# Designing a minibinder against GreA

Our target is GreA, a bacterial transcription elongation factor. The site combines a nonpolar patch of strands, loops and a short helix with neighbouring helices rich in acidic residues. The binder has 63 residues and three helices.

The target sequence: MTVEKSYYMTQEGKDKLEEELHYLKTDRRQEVVERIKVARDFGDLSENSEYDAAKDEQAFVEQRITQVEKMIRNAVIIENDNDNPNIVSLGKSVSFVELPDGDEETYTIVGSAEADPFEGKISNDSPMATSLLGKEIGEEVTVTTPGGDIDVRITNVE

The starting binder: MIEKLKEMKKELKYMDLYELQKSYKKHKRIYLLFIDPRDKEVNKAFFELFSEFYKEIRKKKNQ

The two are predicted to dock like this:
């Protein structure tokens, strides 16, 4: 057993992860199983794009479950200094670069009902926002996704 | 957002293989990083879009 990475978050952030984990295990997992079952009814599985998409989705759901369990297990709770203008919080715009050579991206962190990433608005419940909330300009943050970890550096907060 | 995903789905057949693969990676990244996993309608729209990506990519590879 290797040493696992610590995941720094607020108590609110941990609570959101626990809610996500519950939903993934109780609703999403079963939903994907049903999609696979429906796709199999289309005949030849080797040429079935709905089957391919459903299996891909199943893999991402299971990977997300594993990663969220790891984040909760290794969570280190920090207090959020909401008065600091350099700290990422709900309602602010955050700029970051994906390391090592990504372009700068800017998103406003909003509630789920207002989210539209194509308009630069990301949900505070998304994997990116969850990882960035409470972090400061200049910090390098590991964002855990169903597809693996990525590293970003926060370049601005407004 | 759902309407934008439905519109993108209709545009895939006009893309070549390079454009399809680039767009697939972009949309997969958005899905993995920026989407609330509990939003059922958005997740369904992404599922349908990715199904179409797989279909169109397979078509272009068989040319």
């Amino acid at each position: 057993m290797t040493v696992e990475k610590s995941y720094y978050m607020t108590q609110e952030g941990k609570d959101k992860l626990e809610e996500e984990l519950h939903y993934l295990k109780t609703d999403r997992r079963q939903e994907v199983v049903e999609r696979i079952k429906v796709a199999r009814d289309f005949g030849d599985l080797s040429e079935n794009s709905e089957y391919d998409a459903a299996k891909d989705e199943q893999a991402f759901v299971e990977q997300r479950i594993t990663q969220v369990e790891k984040m909760i297990r290794n969570a280190v709770i920090i207090e959020n200094d909401n008065d600091n203008p350099n700290i990422v919080s709900l309602g602010k715009s955050v700029s970051f670069v994906e390391l090592p050579d990504g372009d700068e991206e800017t998103y406003t962190i909003v509630g789920s009902a207002e989210a539209d990433p194509f308009e630069g608005k990301i949900s505070n419940d998304s994997p990116m926002a969850t990882s960035l909330l409470g972090k400061e300009i200049g910090e390098e943050v590991t964002v855990t996704t169903p597809g693996g970890d990525i590293d970003v550096r926060i370049t601005n907060v407004e | 957002m759902i309407e934008k995903l439905k519109e993108m789905k209709k545009e895939l057949k006009y893309m070549d293989l390079y454009e399809l693969q680039k767009s697939y990676k972009k949309h997969k990244r958005i899905y993995l990083l920026f989407i609330d996993p509990r939003d059922k309608e958005v997740n369904k729209a992404f599922f349908e879009l990715f199904s179409e990506f797989y279909k169109e990519i397979r078509k272009k590879k068989n040319q």

Every structure and effect on binding here is a computed estimate, not a measurement. Each step makes one or more replacements in the reference, the best design so far.

1. Imagine a binder that differs from the starting design only by Pro37Val and Phe50Leu. How would its affinity compare? It is predicted to be lower. In the loop after helix 2, Val37 keeps proline's contact with target Glu20 and adds Leu24. In helix 3, Leu50 loses phenylalanine's faint contact with target Ala53, while binder Tyr54 gains a hydrogen bond to target Asp56. These contacts do not explain the decline, and the two replacements cannot be judged separately. Both are dropped.

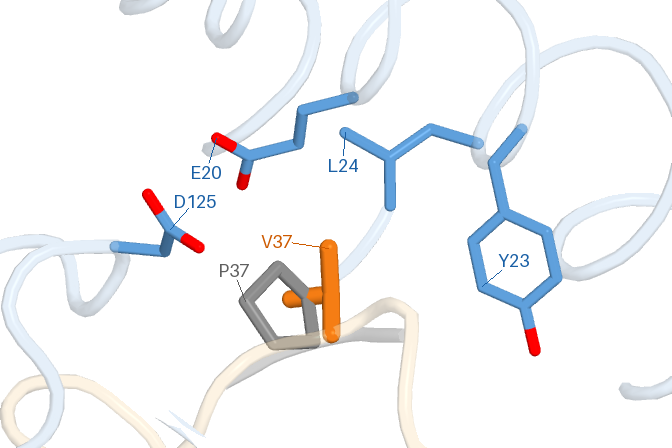
Pro37Val, with the old side chain gray, the new one orange, and target Glu20, Tyr23, Leu24 and Asp125 blue. Each close-up shows one of several predicted models, with close polar atoms joined by dashes; only those that persist from model to model count as bonds in the text.

2. Would Met15Ala count as an affinity-maturing change? No, predicted affinity stays flat. Neither side chain at this loop position makes a lasting contact with the target, so there is presumably little to gain or lose. The reference stands.

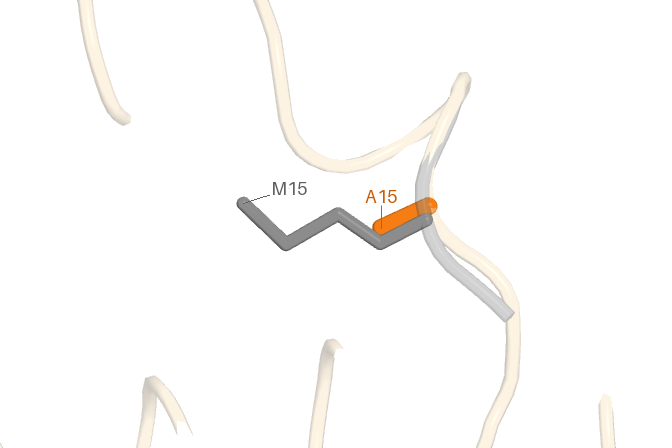
Met15Ala, with no target residue near enough to draw.

3. Can you tell whether Ser51Lys with Arg58Lys damages the interface? No damage is expected: binding holds. In helix 3, Lys51 adds a salt bridge to target Glu50 and a backbone hydrogen bond to Ser49, while Lys58 preserves arginine's salt bridge to target Asp52. The extra polar contacts bring no net benefit, and neither replacement is kept.

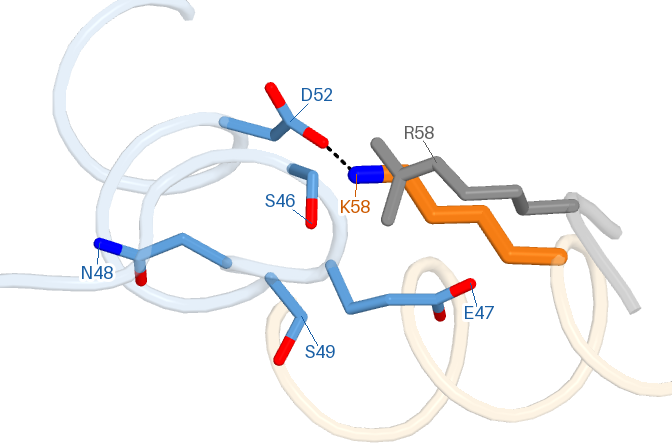
Arg58Lys beside target Glu47, Ser49 and Asp52.

4. Suppose the only replacement is Ser51Val. Where would affinity stand? Higher than the reference, the prediction says. Serine rests against target Glu50 alone, whereas valine also reaches Ser49 and Ala53. Elsewhere, binder Asp36 settles against target Ser112. A compact, branched nonpolar side chain probably fits this helical surface better than serine does. This design becomes the reference.

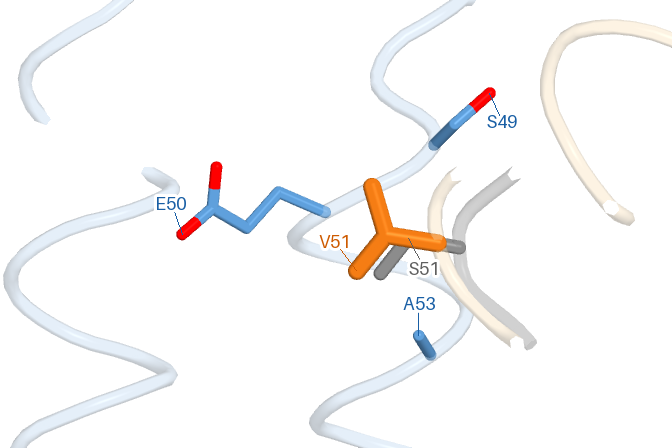
Ser51Val with target Ser49, Glu50 and Ala53.

5. Would Arg29Tyr mature affinity? No, it sharply erodes predicted affinity. Arg29, in helix 2, forms salt bridges with target Glu98 and Glu105, while tyrosine finds no steady partner. Binder Phe34 also loses its packing against target Phe96, as does binder Asp36 against target Ser112. The positive charge seems to matter beside these acids, so arginine stays.

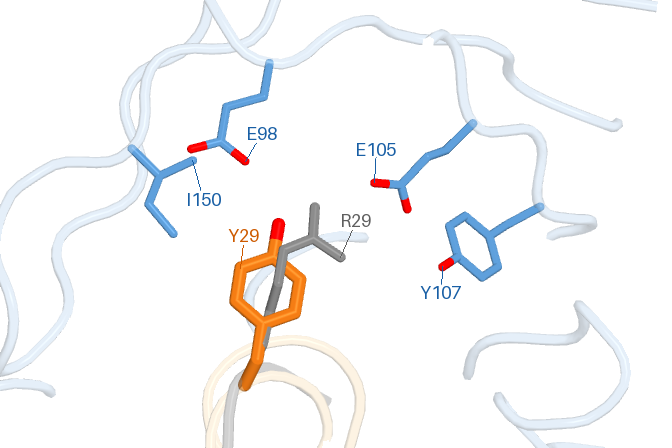
Arg29Tyr near target Glu98, Glu105, Tyr107 and Ile150.

6. Does Asp36Ser harm the interface? No, modelled binding holds. The loop's Asp36 hydrogen-bonds to target Ser112 but sits near the like charge of target Asp125. Serine removes that repulsion and bonds to Asp125 instead, although binder Arg38 loses its salt bridge there. Binder Phe46 and Arg58 gain contacts with target Phe118 and Glu47, respectively. Gains and losses may cancel, and the reference is unchanged.

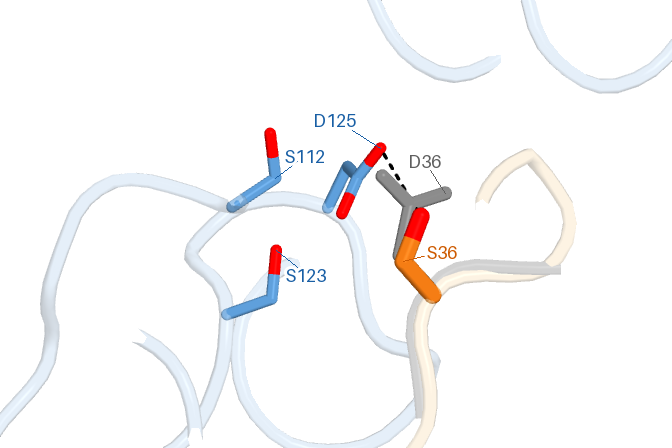
Asp36Ser with target Ser112, Ser123 and Asp125.

7. Picture the reference with Phe34Leu alone. How would the two compare? The variant has higher predicted affinity. From the end of helix 2, leucine keeps phenylalanine's contacts with target Tyr107, Pro117, Ile122 and Met128, but gives up Phe96. Some contacts elsewhere also lapse, including the bridge from binder Arg29 to target Glu98. Leucine may sit more comfortably in this nonpolar pocket, though the contacts alone do not explain the gain. We carry it forward.

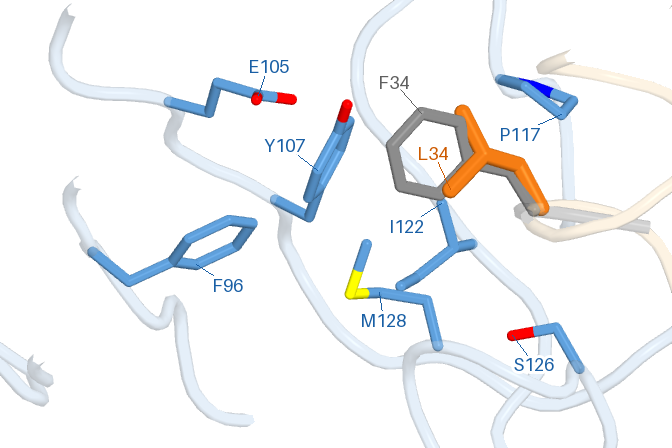
Phe34Leu among target Phe96, Tyr107, Pro117, Ile122 and Met128.

8. Is Leu33Tyr an affinity-maturing replacement? No, expected affinity falls steeply. Binder Leu33 lies against target Thr145, and its backbone hydrogen-bonds to that of target Met128. With tyrosine, the binder cannot be placed reliably. Perhaps the larger ring prevents such a close approach of the backbones. Leucine stays.

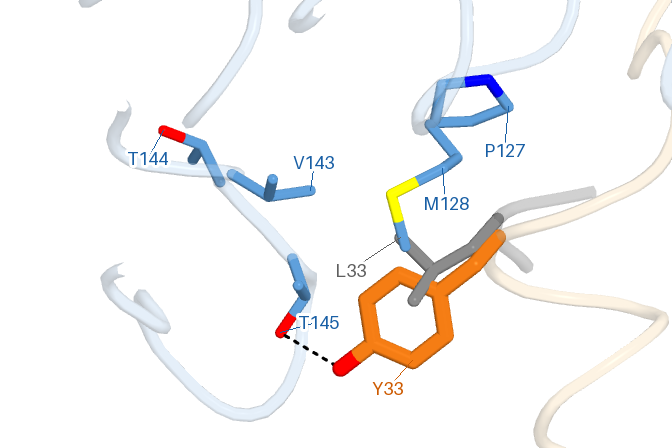
Leu33Tyr beside target Pro127, Met128 and Thr145.

9. Would you say that Leu32Ala with Phe47Ala damages the interface? No, the pair is predicted to benefit binding. In helix 2, Ala32 retains leucine's contacts with target Phe60 and Pro146. In helix 3, Phe47 lies against target Arg35, Ala53 and Ala54, whereas alanine only grazes Arg35. Binder Tyr31 gains packing against target Glu57. Less bulk may let the helices settle better, but neither replacement can take the credit alone. Both enter the reference.

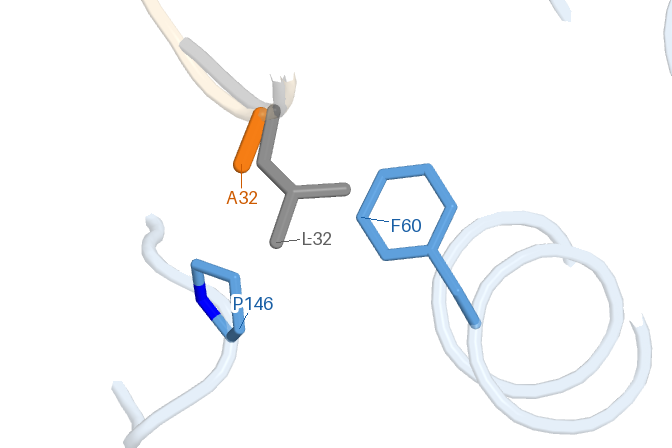
Leu32Ala with target Phe60 and Pro146.

10. Consider a version differing only by Ile35Glu. What happens to affinity? It is computed to be far lower. Ile35, in the loop, just brushes target Pro117, Ser126 and Pro127, and the glutamate variant has no dependable bound arrangement. Bringing a charge into this partly nonpolar setting may be costly. We keep isoleucine.

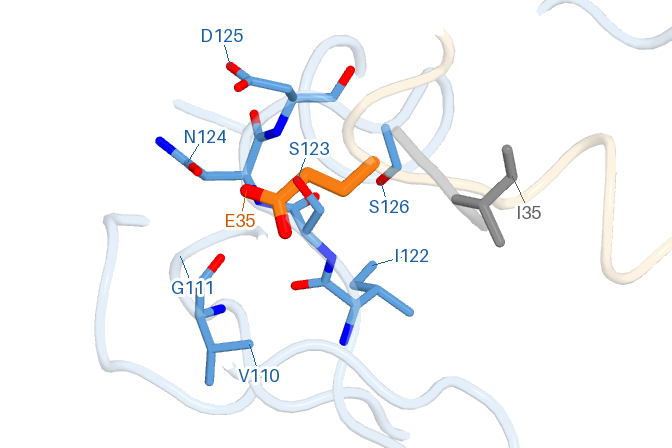
Ile35Glu, laid onto the earlier design's pose, near target Ile122, Asp125 and Ser126.

11. Would Lys55Glu qualify as affinity maturation? No, predicted affinity remains level. Both residues at this helix 3 position make a backbone hydrogen bond with target Ser49, and glutamate trades lysine's packing there for another hydrogen bond. Neither forms a salt bridge with the target, which may be why reversing the charge matters little. The reference stands.

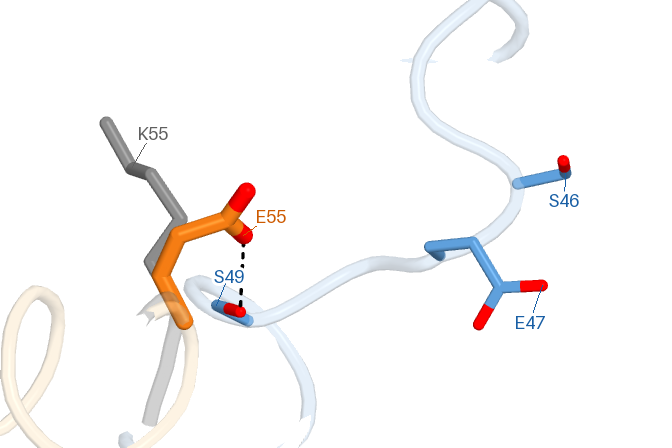
Lys55Glu near target Ser46, Glu47 and Ser49.

12. Does the interface suffer from Asn43Trp? No, binding is expected to hold. Asn43, in helix 3, scarcely reaches target Tyr23 and Arg28. Tryptophan hydrogen-bonds to the former and leans on target Arg28 and Glu31, but binder Lys40 loses its salt bridge to target Asp27. The exchange appears even, and we retain asparagine.

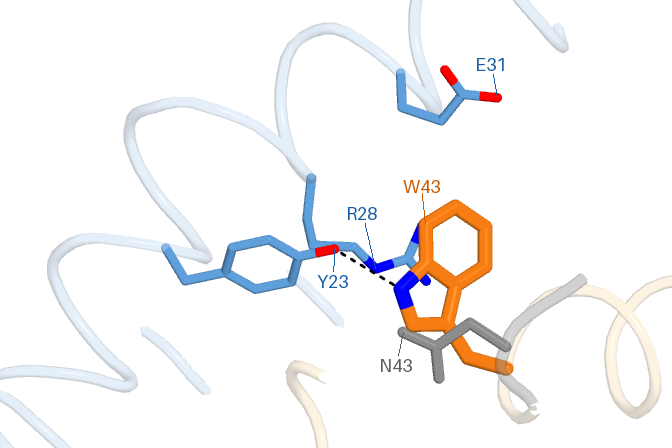
Asn43Trp with target Tyr23, Arg28 and Glu31.

13. Imagine making Tyr31His and Arg38Leu together. How would affinity compare? It is predicted to be much lower. His31 still touches target Phe60 but lacks tyrosine's hydrogen bonds to target Arg28 and Glu57. Leu38 rests against target Glu19 and Tyr23 without arginine's salt bridges to Glu19 and Asp125. Binder Ala32 also leaves target Pro146, although binder Arg29 regains target Glu98. Either set of lost polar bonds could be responsible, and both replacements are discarded.

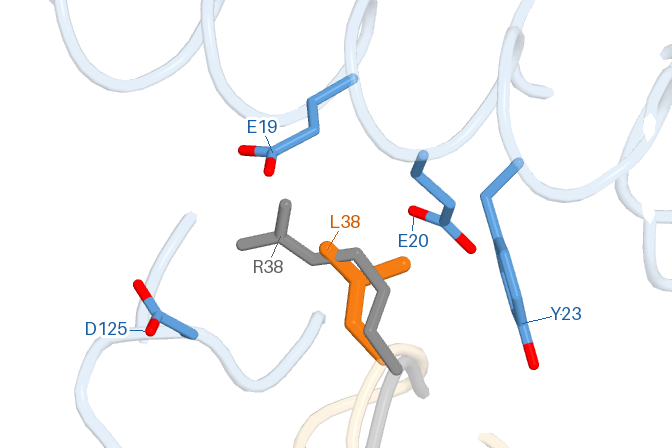
Arg38Leu among target Glu19, Glu20, Tyr23 and Asp125.

14. Would Tyr24Asp with Val51Ala mature affinity? No, the pair severely erodes modelled affinity. In helix 2, Asp24 loses tyrosine's hydrogen bond to target Asp56 and may be repelled by that acidic surface. Ala51 only skims target Ser49 and Ala53, where valine sits against Ser49 and Glu50. Binder Tyr31 also loses hold of target Glu57. We cannot divide the blame, and neither replacement is kept.

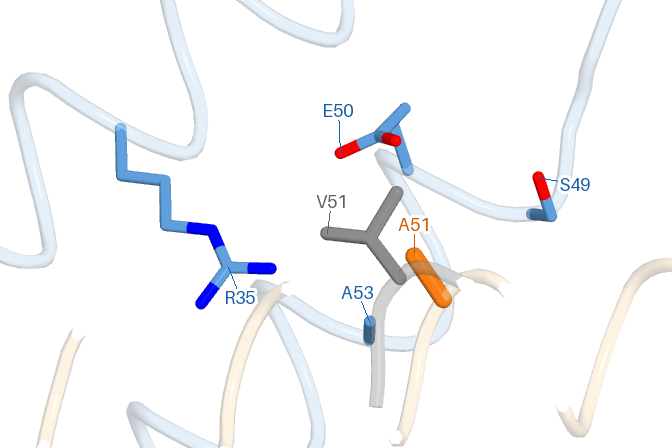
Val51Ala beside target Ser49, Glu50 and Ala53.

15. Can you tell whether Asn43His damages the interface? Yes, predicted binding suffers badly. Asparagine makes only glancing contact with target Tyr23 and Arg28, yet histidine leaves the binder's placement uncertain. The contacts do not explain this, and size alone cannot, since the larger tryptophan is tolerated. Asparagine stays.

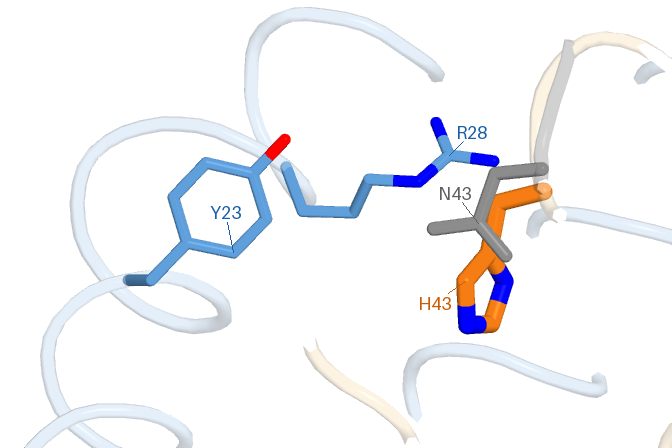
Asn43His near target Tyr23 and Arg28.

16. Take the reference and make only Leu34Glu. Where does affinity land? Far lower, by the prediction. Leucine nestles among target Tyr107, Pro117, Ile122 and Met128, while glutamate yields no trustworthy complex. Burying a carboxylate there would probably strip away its water with little in return. We keep leucine.

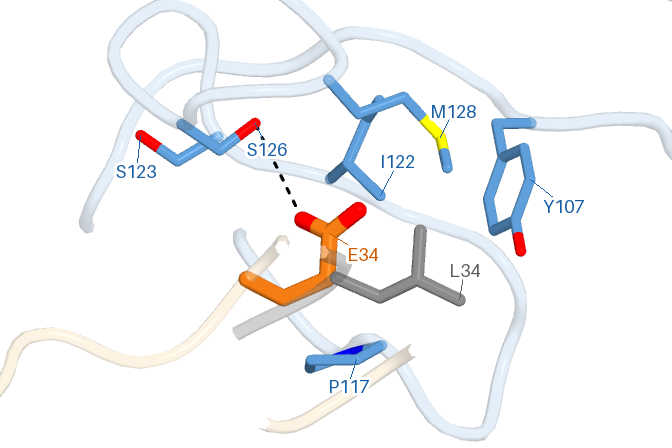
Leu34Glu among target Tyr107, Pro117, Ile122 and Met128.

17. Is Leu5Val an affinity-maturing change? No, computed affinity is roughly unchanged. Both side chains reach target Phe118 from helix 1, so the shorter one apparently suffices. Binder Met1 gains a contact with target Ala115, while binder Asp36 loses its packing against target Ser112. The reference stands.

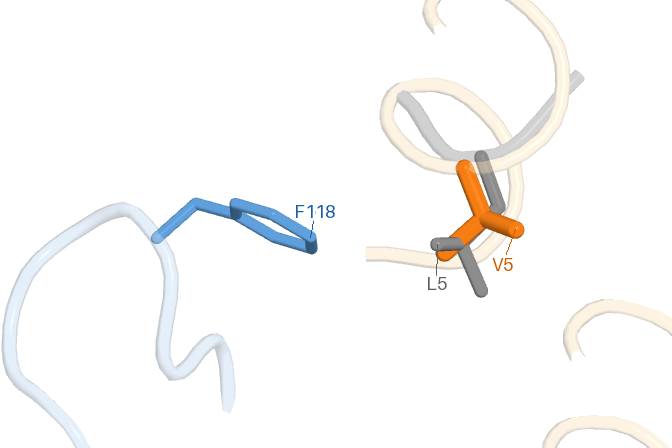
Leu5Val beside target Phe118.

The best design is the one from step 9, carrying Leu32Ala, Phe34Leu, Phe47Ala and Ser51Val. It is predicted to bind far better than the start, and its interface is modelled with confidence.

Its sequence: MIEKLKEMKKELKYMDLYELQKSYKKHKRIYALLIDPRDKEVNKAFAELFVEFYKEIRKKKNQ

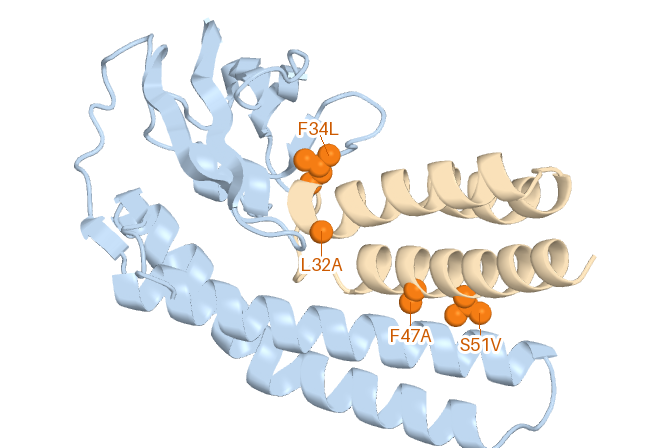
The final complex, with the target pale blue, the binder pale orange and the side chains that differ from the start as orange spheres.

So what does GreA want from a binder? At the nonpolar patch, the predictions favor hydrophobic side chains of moderate size: binder Leu34 in the pocket around target Ile122, and Leu33 with its backbone bonded to target Met128. Binder position 5 accepts leucine or valine against target Phe118. They also favor valine at binder position 51, against target Ser49 and Glu50, and alanines at 32 and 47, tested only as a pair.

Around these contacts, the predictions favor partners for the target's acids, most clearly binder Arg29 facing target Glu105. Binder Arg38, Tyr31 and Tyr24 also look worth keeping, although the evidence comes from paired replacements. The predictions disfavor glutamate at binder positions 34 and 35, tyrosine at 29 and 33, and histidine at 43. Added contacts alone do not reliably improve predicted binding here, and a smaller side chain sometimes serves better.